# Sequence changes in a minibinder against ribosomal protein uL6

The target was bacterial large ribosomal subunit protein uL6.

Target sequence: MSRLGRKPIDLPEKVKVNINGQAVSAEGPAGKHSVTLHPEISAKVEEGKRVVVTAKGTSQQQKALWGTWRSHVANLLEGVSKGYEKTLEISGVGYNAKIQGDKLTMVLGFSHPVDMQVPKGLAVACPSATSITVKGVDKQLVGEFSAQIRAKRPAEPYNLKGIKYKDEVVRRKAGKTFVTGAT

Starting binder sequence: GEAELREFLQNIVEYVAYLKEKGIEGEEAVAKFEEYLDIQEELLMKLVEEFGEEKFFEVLEEKMRERGFSEEEVKKVRELIERFIERVREERAQ

Folding the sequences together gives this model.
């Protein structure tokens, strides 16, 4: 086995993991989730305290797969332990959002509102008319849906109108004016 | 400010035009418009309180006429927004 297994993943408190062949299932305070490992990757629970992910060989491709799948397993464990959350912020006059059951509706300066169906496994809330939170145990699903929301009207560099992640830096640019003498 | 009021009301008028252009009429149009107003509640009420209903509807009706709406259509939209404002005020007084 390669030295890649020397970076075990500690099981978070109150998380149970079950590995059955290529299926890694976990349950914790935030919920349940599972992933199916790539055929060239294996995982095992060590002493009931940690998960060790290993590749079945040492090729460059298998080293890359190990890094990817170790991250996926770590994300699985963190997701069921404390969950994932993304917060989006909306800027612009009359740009607002509302959640009604599993339907997210946004007014974003188009001629009509934009509706989005909330996927199963996510909890979406609007703490204010200009703020959207996306929560779930599946990091990829949280990220993908958050990105789909943002993509409906990404914050524009010039006027900052649109949707951005809370921690996103949107660089403000001077309109069409710039110094052309710069090297 | 007044620029914010005018931009907001222009957006309302464009949504009403959109519903008409898509052939959405009657109860369906009312329901969709009321849903739009619900989404916009905080901004709508802010502008109504800032400028008063008289100014708010003066600008709304001006923009609707500029967009080519009939007086019957203008009256209907005004009635729906007046009903919405009354409902929100009643809820907030609870």
């Amino acid at each position: 086995m390669s030295r890649l297994g020397r970076k075990p993943i500690d099981l978070p408190e109150k998380v149970k993991v079950n590995i059955n062949g290529q299926a890694v299932s976990a349950e914790g305070p935030a919920g349940k989730h599972s992933v199916t490992l790539h055929p060239e990757i294996s995982a095992k629970v060590e002493e009931g305290k940690r998960v060790v992910v290993t590749a079945k060989g040492t090729s460059q491709q298998q080293k890359a797969l190990w890094g990817t799948w170790r991250s996926h397993v770590a994300n699985l464990l963190e997701g069921v332990s404390k969950g994932y959350e993304k917060t989006l912020e909306i800027s612009g006059v009359g740009y607002n959002a509302k959640i009604q059951g599993d339907k997210l509706t946004m007014v974003l300066g188009f001629s009509h509102p934009v509706d989005m169906q909330v996927p199963k496994g996510l909890a979406v809330a609007c703490p204010s008319a200009t703020s959207i939170t996306v929560k779930g145990v599946d990091k990829q699903l949280v990220g993908e849906f958050s990105a789909q929301i943002r993509a409906k009207r990404p914050a524009e560099p010039y006027n900052l109108k649109g949707i951005k992640y809370k921690d996103e830096v949107v660089r403000r640019k001077a309109g069409k004016t710039f110094v052309t003498g710069a090297t | 400010g007044e620029a914010e009021l005018r931009e907001f009301l222009q957006n309302i008028v464009e949504y009403v035009a959109y519903l008409k252009e898509k052939g959405i009429e009657g109860e369906e149009a009312v329901a969709k418009f009321e849903e739009y107003l619900d989404i916009q509640e905080e901004l709508l009420m802010k502008l109504v309180e800032e400028f008063g209903e008289e100014k708010f509807f003066e600008v709304l009706e001006e923009k609707m006429r500029e967009r080519g709406f009939s007086e019957e259509e203008v009256k209907k939209v005004r009635e729906l927004i007046e009903r919405f404002i009354e409902r929100v005020r009643e809820e907030r007084a609870q």

All structures and outcomes described here were computed, and none was measured in an assay.

## 1. Y15F

Binder Y15, in helix 1, rested against target loop residues H112 and P113. The predicted verdict on Y15F was strongly destabilizing for binding, so the starting design remained the incumbent. No reliable bound arrangement emerged. Only a hydroxyl had been removed, which suggested that it mattered, although the contacts did not show why.

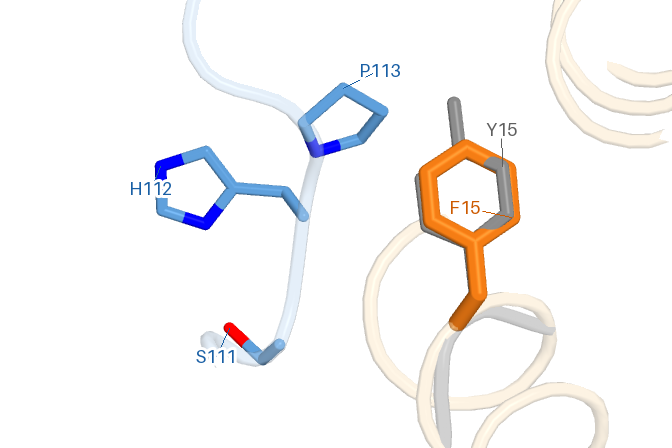
Y15F overlaid on the incumbent's pose near target S111, H112 and P113, with the old side chain gray, the new one orange and target residues blue. Here and below, any dashes link polar atoms that lie close in one sampled model; the text counts only contacts that most of the models share.

## 2. Y15H+Y36V+D38G+Q40S

Besides Y15, this trial altered binder Y36, which touched target V107, and D38, which grazed target K98. It also replaced Q40, which hydrogen-bonded to target N96 and the G94 backbone. With these changes, predicted engagement was severely impaired. The complex could not be modelled with confidence, possibly because smaller side chains gave up both packing and hydrogen bonds.

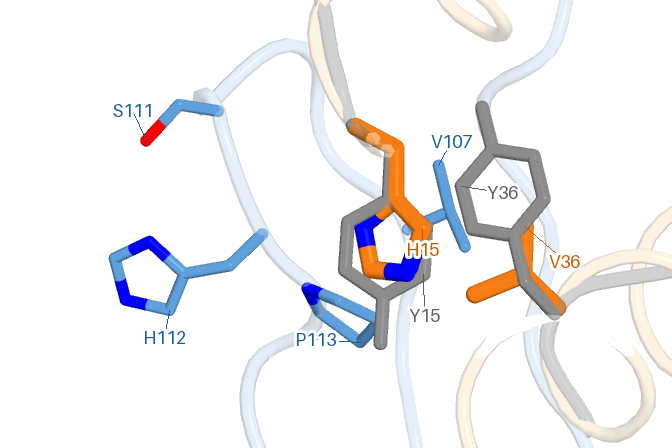
Y15H+Y36V overlaid on the incumbent's pose, with target V107, S111, H112 and P113.

## 3. E7G+E14L+Y18L+E35D

Binder E7 and E35 formed salt bridges with target K161 and K103, respectively. E14 brushed target S111, and Y18 lay against target S111 and H112. The changes sharply decreased predicted affinity and left the binder's placement uncertain. Losing a charge pair, losing a ring or putting flexible glycine in a helix could each have contributed.

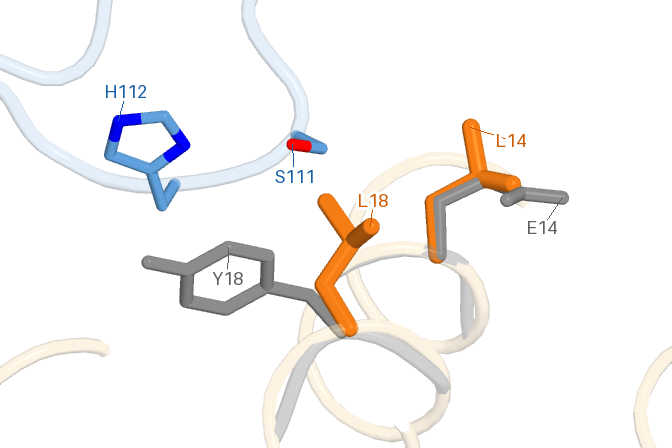
E14L+Y18L overlaid on the incumbent's pose, with target S111 and H112.

## 4. E4D+E35D+I39V+L43F

Binder E4 and L43 touched target V93, E35 paired with target K103, and I39 covered target strand residues N96, K98, T105 and V107. Against the incumbent, the computed outcome was strongly negative for binding. No dependable complex emerged, and the loss could not be assigned to any one change.

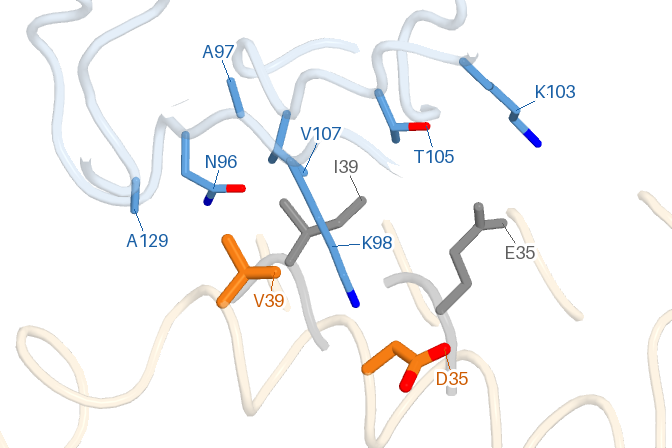
E35D+I39V with target N96, K98, K103, T105 and V107.

## 5. E35F

Binder E35 paired with target K103 but also lay near the like charge of target D115. According to the prediction, E35F made the binder much worse at holding the target. Its new contacts were unresolved, but a bulky, wholly nonpolar ring may have been a poor match for these polar surroundings.

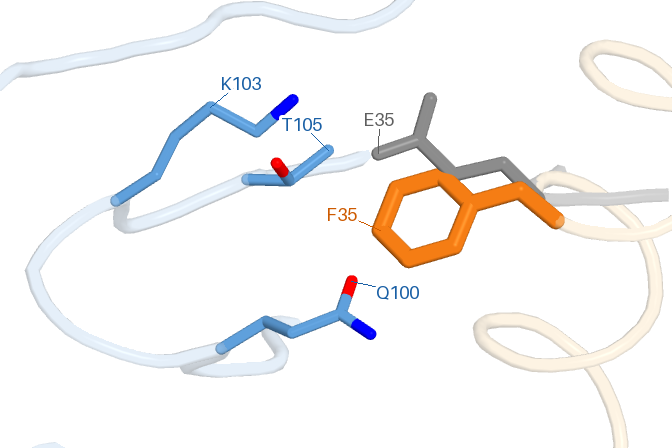
E35F with target Q100, K103 and T105.

## 6. E14P+Y15L+Y18F+E35D

Binder E14, Y15 and Y18 faced the target's S111–P113 loop, while E35 reached target K103. The combination was predicted to be highly destabilizing for binding and gave no credible docked structure. Proline may have distorted helix 1, although the other changes were also plausible causes.

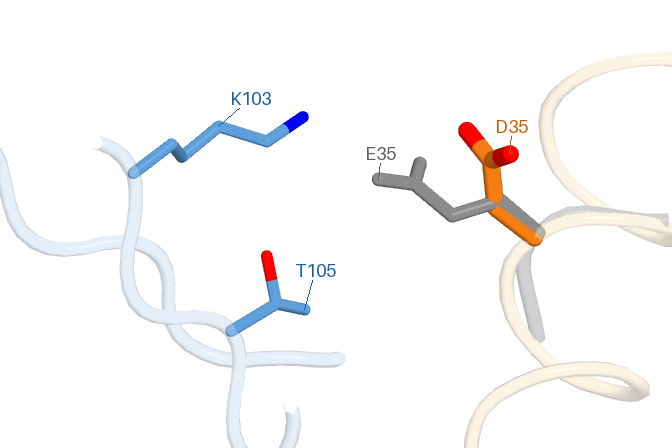
E35D overlaid on the incumbent's pose, with target K103 and T105.

## 7. D38A+L43N

Binder D38 made marginal contact with target K98, and L43 leaned on target V93. When the binder took on D38A+L43N, its expected engagement was greatly impaired. No trustworthy geometry resulted, and this trial alone could not separate the loss of a charge from the loss of a nonpolar contact.

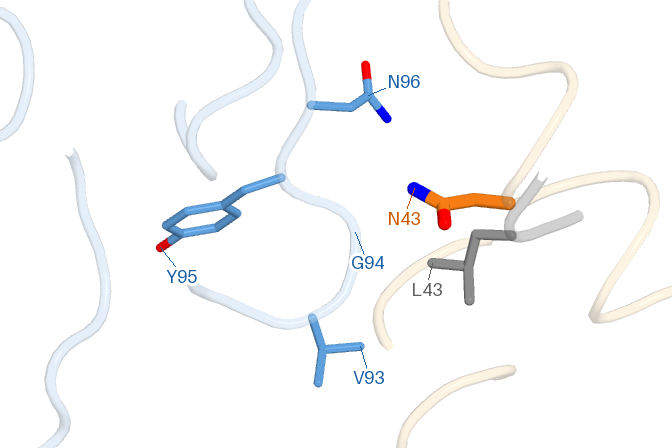
L43N with target V93, G94, Y95 and N96.

## 8. D38A

This trial isolated the change at binder D38, on the fringe of target K98. D38A greatly decreased predicted affinity and left the binding mode undefined, so it could have accounted for the preceding result without L43N. Attraction to the lysine may have helped, but so light a contact did not explain so large a loss.

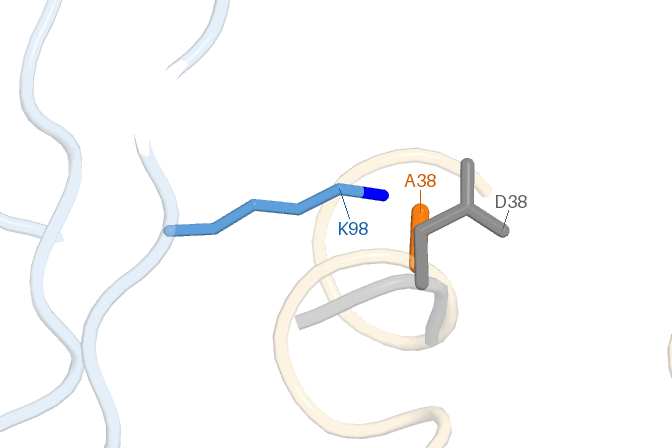
D38A with target K98.

## 9. N11M+E35H+L43M+K46Q

Binder N11 grazed target V93, and L43 packed against it. E35 paired with target K103, while K46 had no consistent partner. The computed outcome was roughly flat for binding, and the incumbent was retained.

Binder M11 now lay against target G94 and Y95, and binder F8 also reached G94. H35 only skimmed target Q100 and T105, as M43 did target V93, G94 and N96. Added packing from helix 1 may have offset lighter contacts from helix 2.

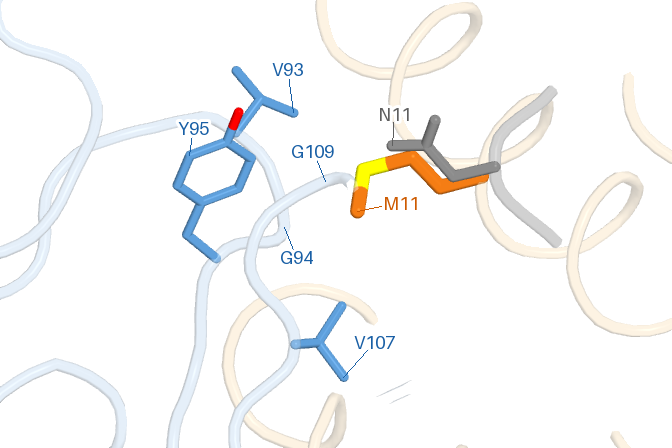
N11M with target V93, G94, Y95, V107 and G109.

## 10. N11Q

Binder N11 made only glancing contact with target V93. According to the prediction, N11Q made the binder far better at holding the target, and the variant became the incumbent. Q11 hydrogen-bonded to the backbone of target V93. Glutamine carries the same amide as asparagine on a chain one methylene longer, which probably supplied the necessary reach.

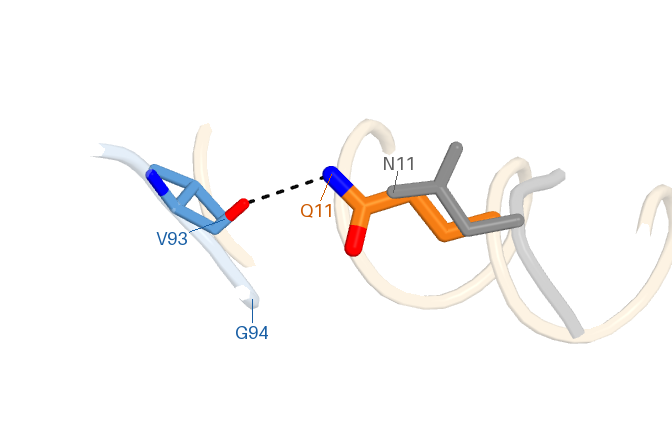
N11Q with target V93 and G94.

## 11. I39V+L44I

In the new incumbent, I39 sat on target N96, T105 and V107, while L44 made no persistent target contact. The predicted verdict was stabilizing for binding, and both changes were carried forward.

V39 kept those contacts and added target A97, while I44 stayed off the interface. Binder E42 gained a hydrogen bond to the backbone of target A129. The smaller valine may have let helix 2 settle more snugly on the strands, although an indirect effect of L44I could not be excluded.

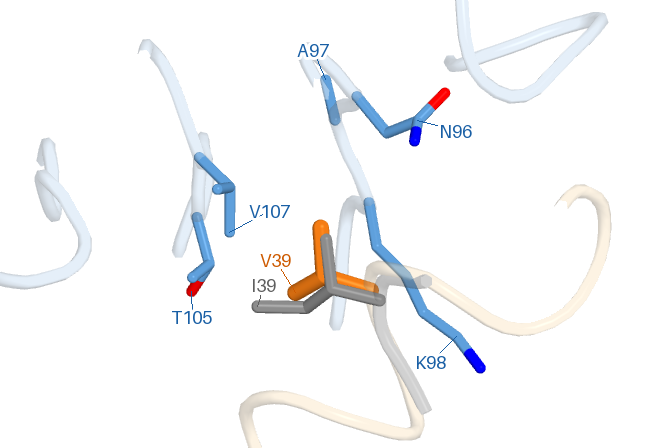
I39V with target N96, A97, K98, T105 and V107.

## 12. Y18T+V39S

Binder Y18 contacted target S111 and H112, and V39 covered the target's strand surface around V107. With Y18T+V39S, modelled engagement was severely impaired. The binder found no well-defined position, plausibly because small polar side chains removed packing at two separate patches.

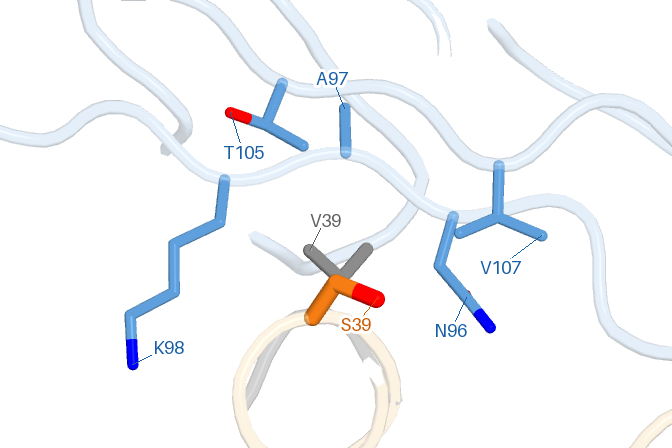
V39S overlaid on the incumbent's pose, with target N96, A97, K98, T105 and V107.

## 13. Y15L

Binder Y15 still rested on target H112 and P113. Y15L steeply decreased predicted affinity, and no reliable complex was obtained. Leucine lacks the flat ring that packs well against histidine and proline. Since phenylalanine had also fared badly, the site appeared to favor tyrosine specifically.

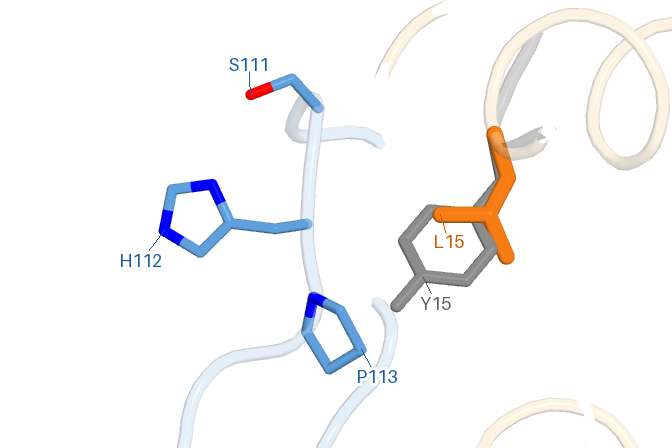
Y15L overlaid on the incumbent's pose, with target S111, H112 and P113.

## 14. E4V+E7R+Q11A+E42Q

Binder E4, E7 and Q11 all contacted target V93. E7 also paired with target K161, and E42 bonded to the backbone of target A129. Relative to the incumbent, the computed outcome was strongly negative for binding. The new contacts were uncertain, but arginine may have repelled target K161, and alanine could not supply the side-chain hydrogen bond of binder Q11.

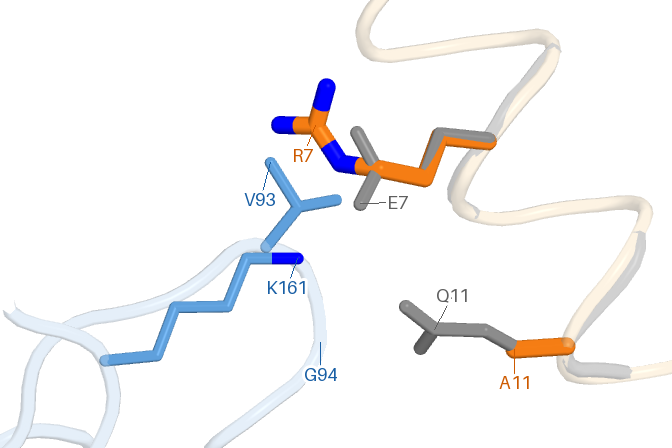
E7R+Q11A overlaid on the incumbent's pose, with target V93, G94 and K161.

## 15. E35H+L43S+E73D+E86R

Binder E35 paired with target K103 near target D115, and L43 now only brushed target G94 and N96. E73 and E86, in binder helix 4, had no lasting target contacts. According to the prediction, the changes made the binder better at holding the target, and all were kept.

H35 hydrogen-bonded to target T105, and S43 to target N96. Binder Y36 and V39 gained contact with target P113 and K98, respectively, while binder Q40 lost some packing and E42 its hydrogen bond. The new bonds and relief of repulsion from target D115 may have outweighed these losses and that of the salt bridge, but no single change could be credited.

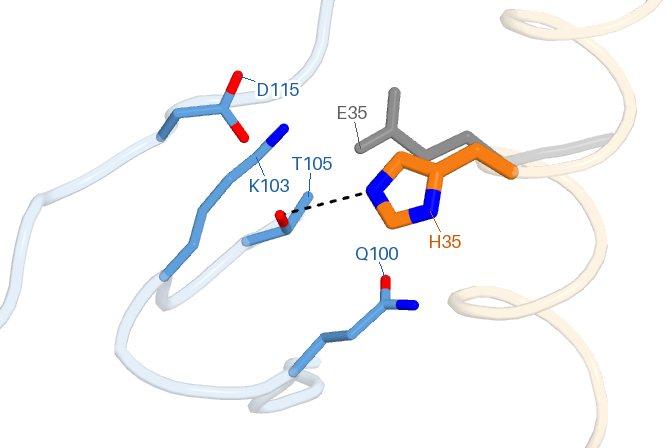
E35H with target Q100, K103, T105 and D115.

## 16. Y36R+Q40H

Binder Y36 lay against target V107 and P113, and Q40 hydrogen-bonded to target N96 and the G94 backbone. The predicted verdict was strongly destabilizing for binding, and the incumbent stood. The variant could not be placed with confidence. Arginine may have brought charge onto a nonpolar patch, and the more rigid histidine may have failed to reproduce glutamine's bonds.

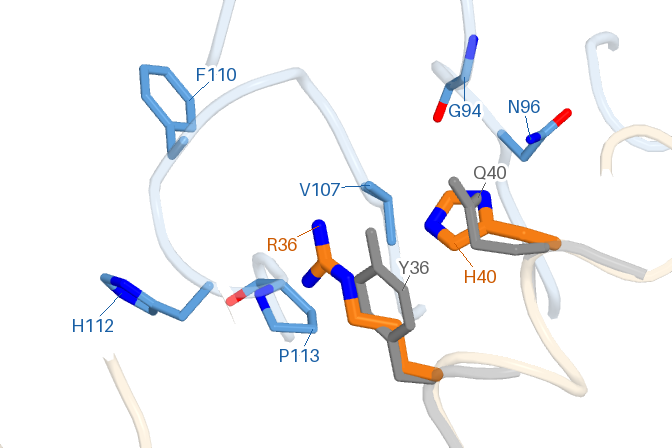
Y36R+Q40H overlaid on the incumbent's pose, with target G94, N96, V107 and P113.

## Final design and target preferences

The best design came from trial 15 and carried N11Q+E35H+I39V+L43S+L44I+E73D+E86R. Its interface was modelled with confidence, and it was predicted to bind far better than the starting design.

Final binder sequence: GEAELREFLQQIVEYVAYLKEKGIEGEEAVAKFEHYLDVQEESIMKLVEEFGEEKFFEVLEEKMRERGFSEEDVKKVRELIERFIRRVREERAQ

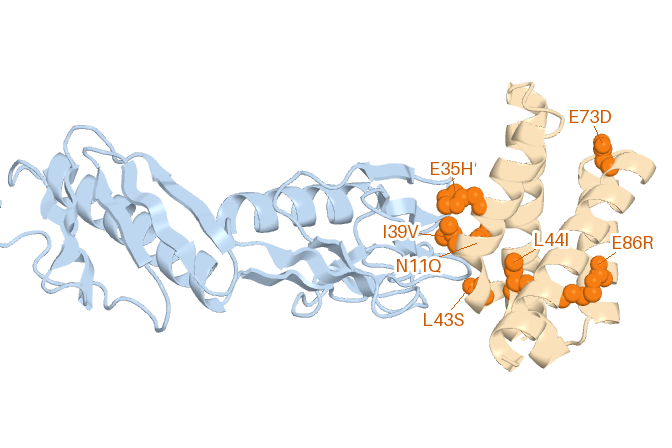
The final complex, with the target pale blue, the binder pale orange and side chains that differ from the start as orange spheres.

On binder helix 1, the predictions favored glutamine at position 11, long enough to hydrogen-bond to the backbone of target V93, and tyrosine at position 15 against target H112 and P113. Single changes supported both preferences. Evidence for keeping aromatic Y18 by target S111 and H112, and acidic E7 opposite target K161, came only from combined changes.

On helix 2, the predictions favored a compact nonpolar residue at position 39 on the target's strands, with aromatic Y36 against target V107 and P113. Around these, the best design placed hydrogen-bonding side chains: H35 toward target T105, Q40 toward target G94 and N96, and S43 toward target N96. These preferences also rested on combined changes.

The predictions most clearly disfavored replacing binder Y15, placing phenylalanine at position 35, or exchanging D38 for alanine despite its light contact. Combinations that removed interface rings or put glycine or proline into the contacting helices also fared poorly.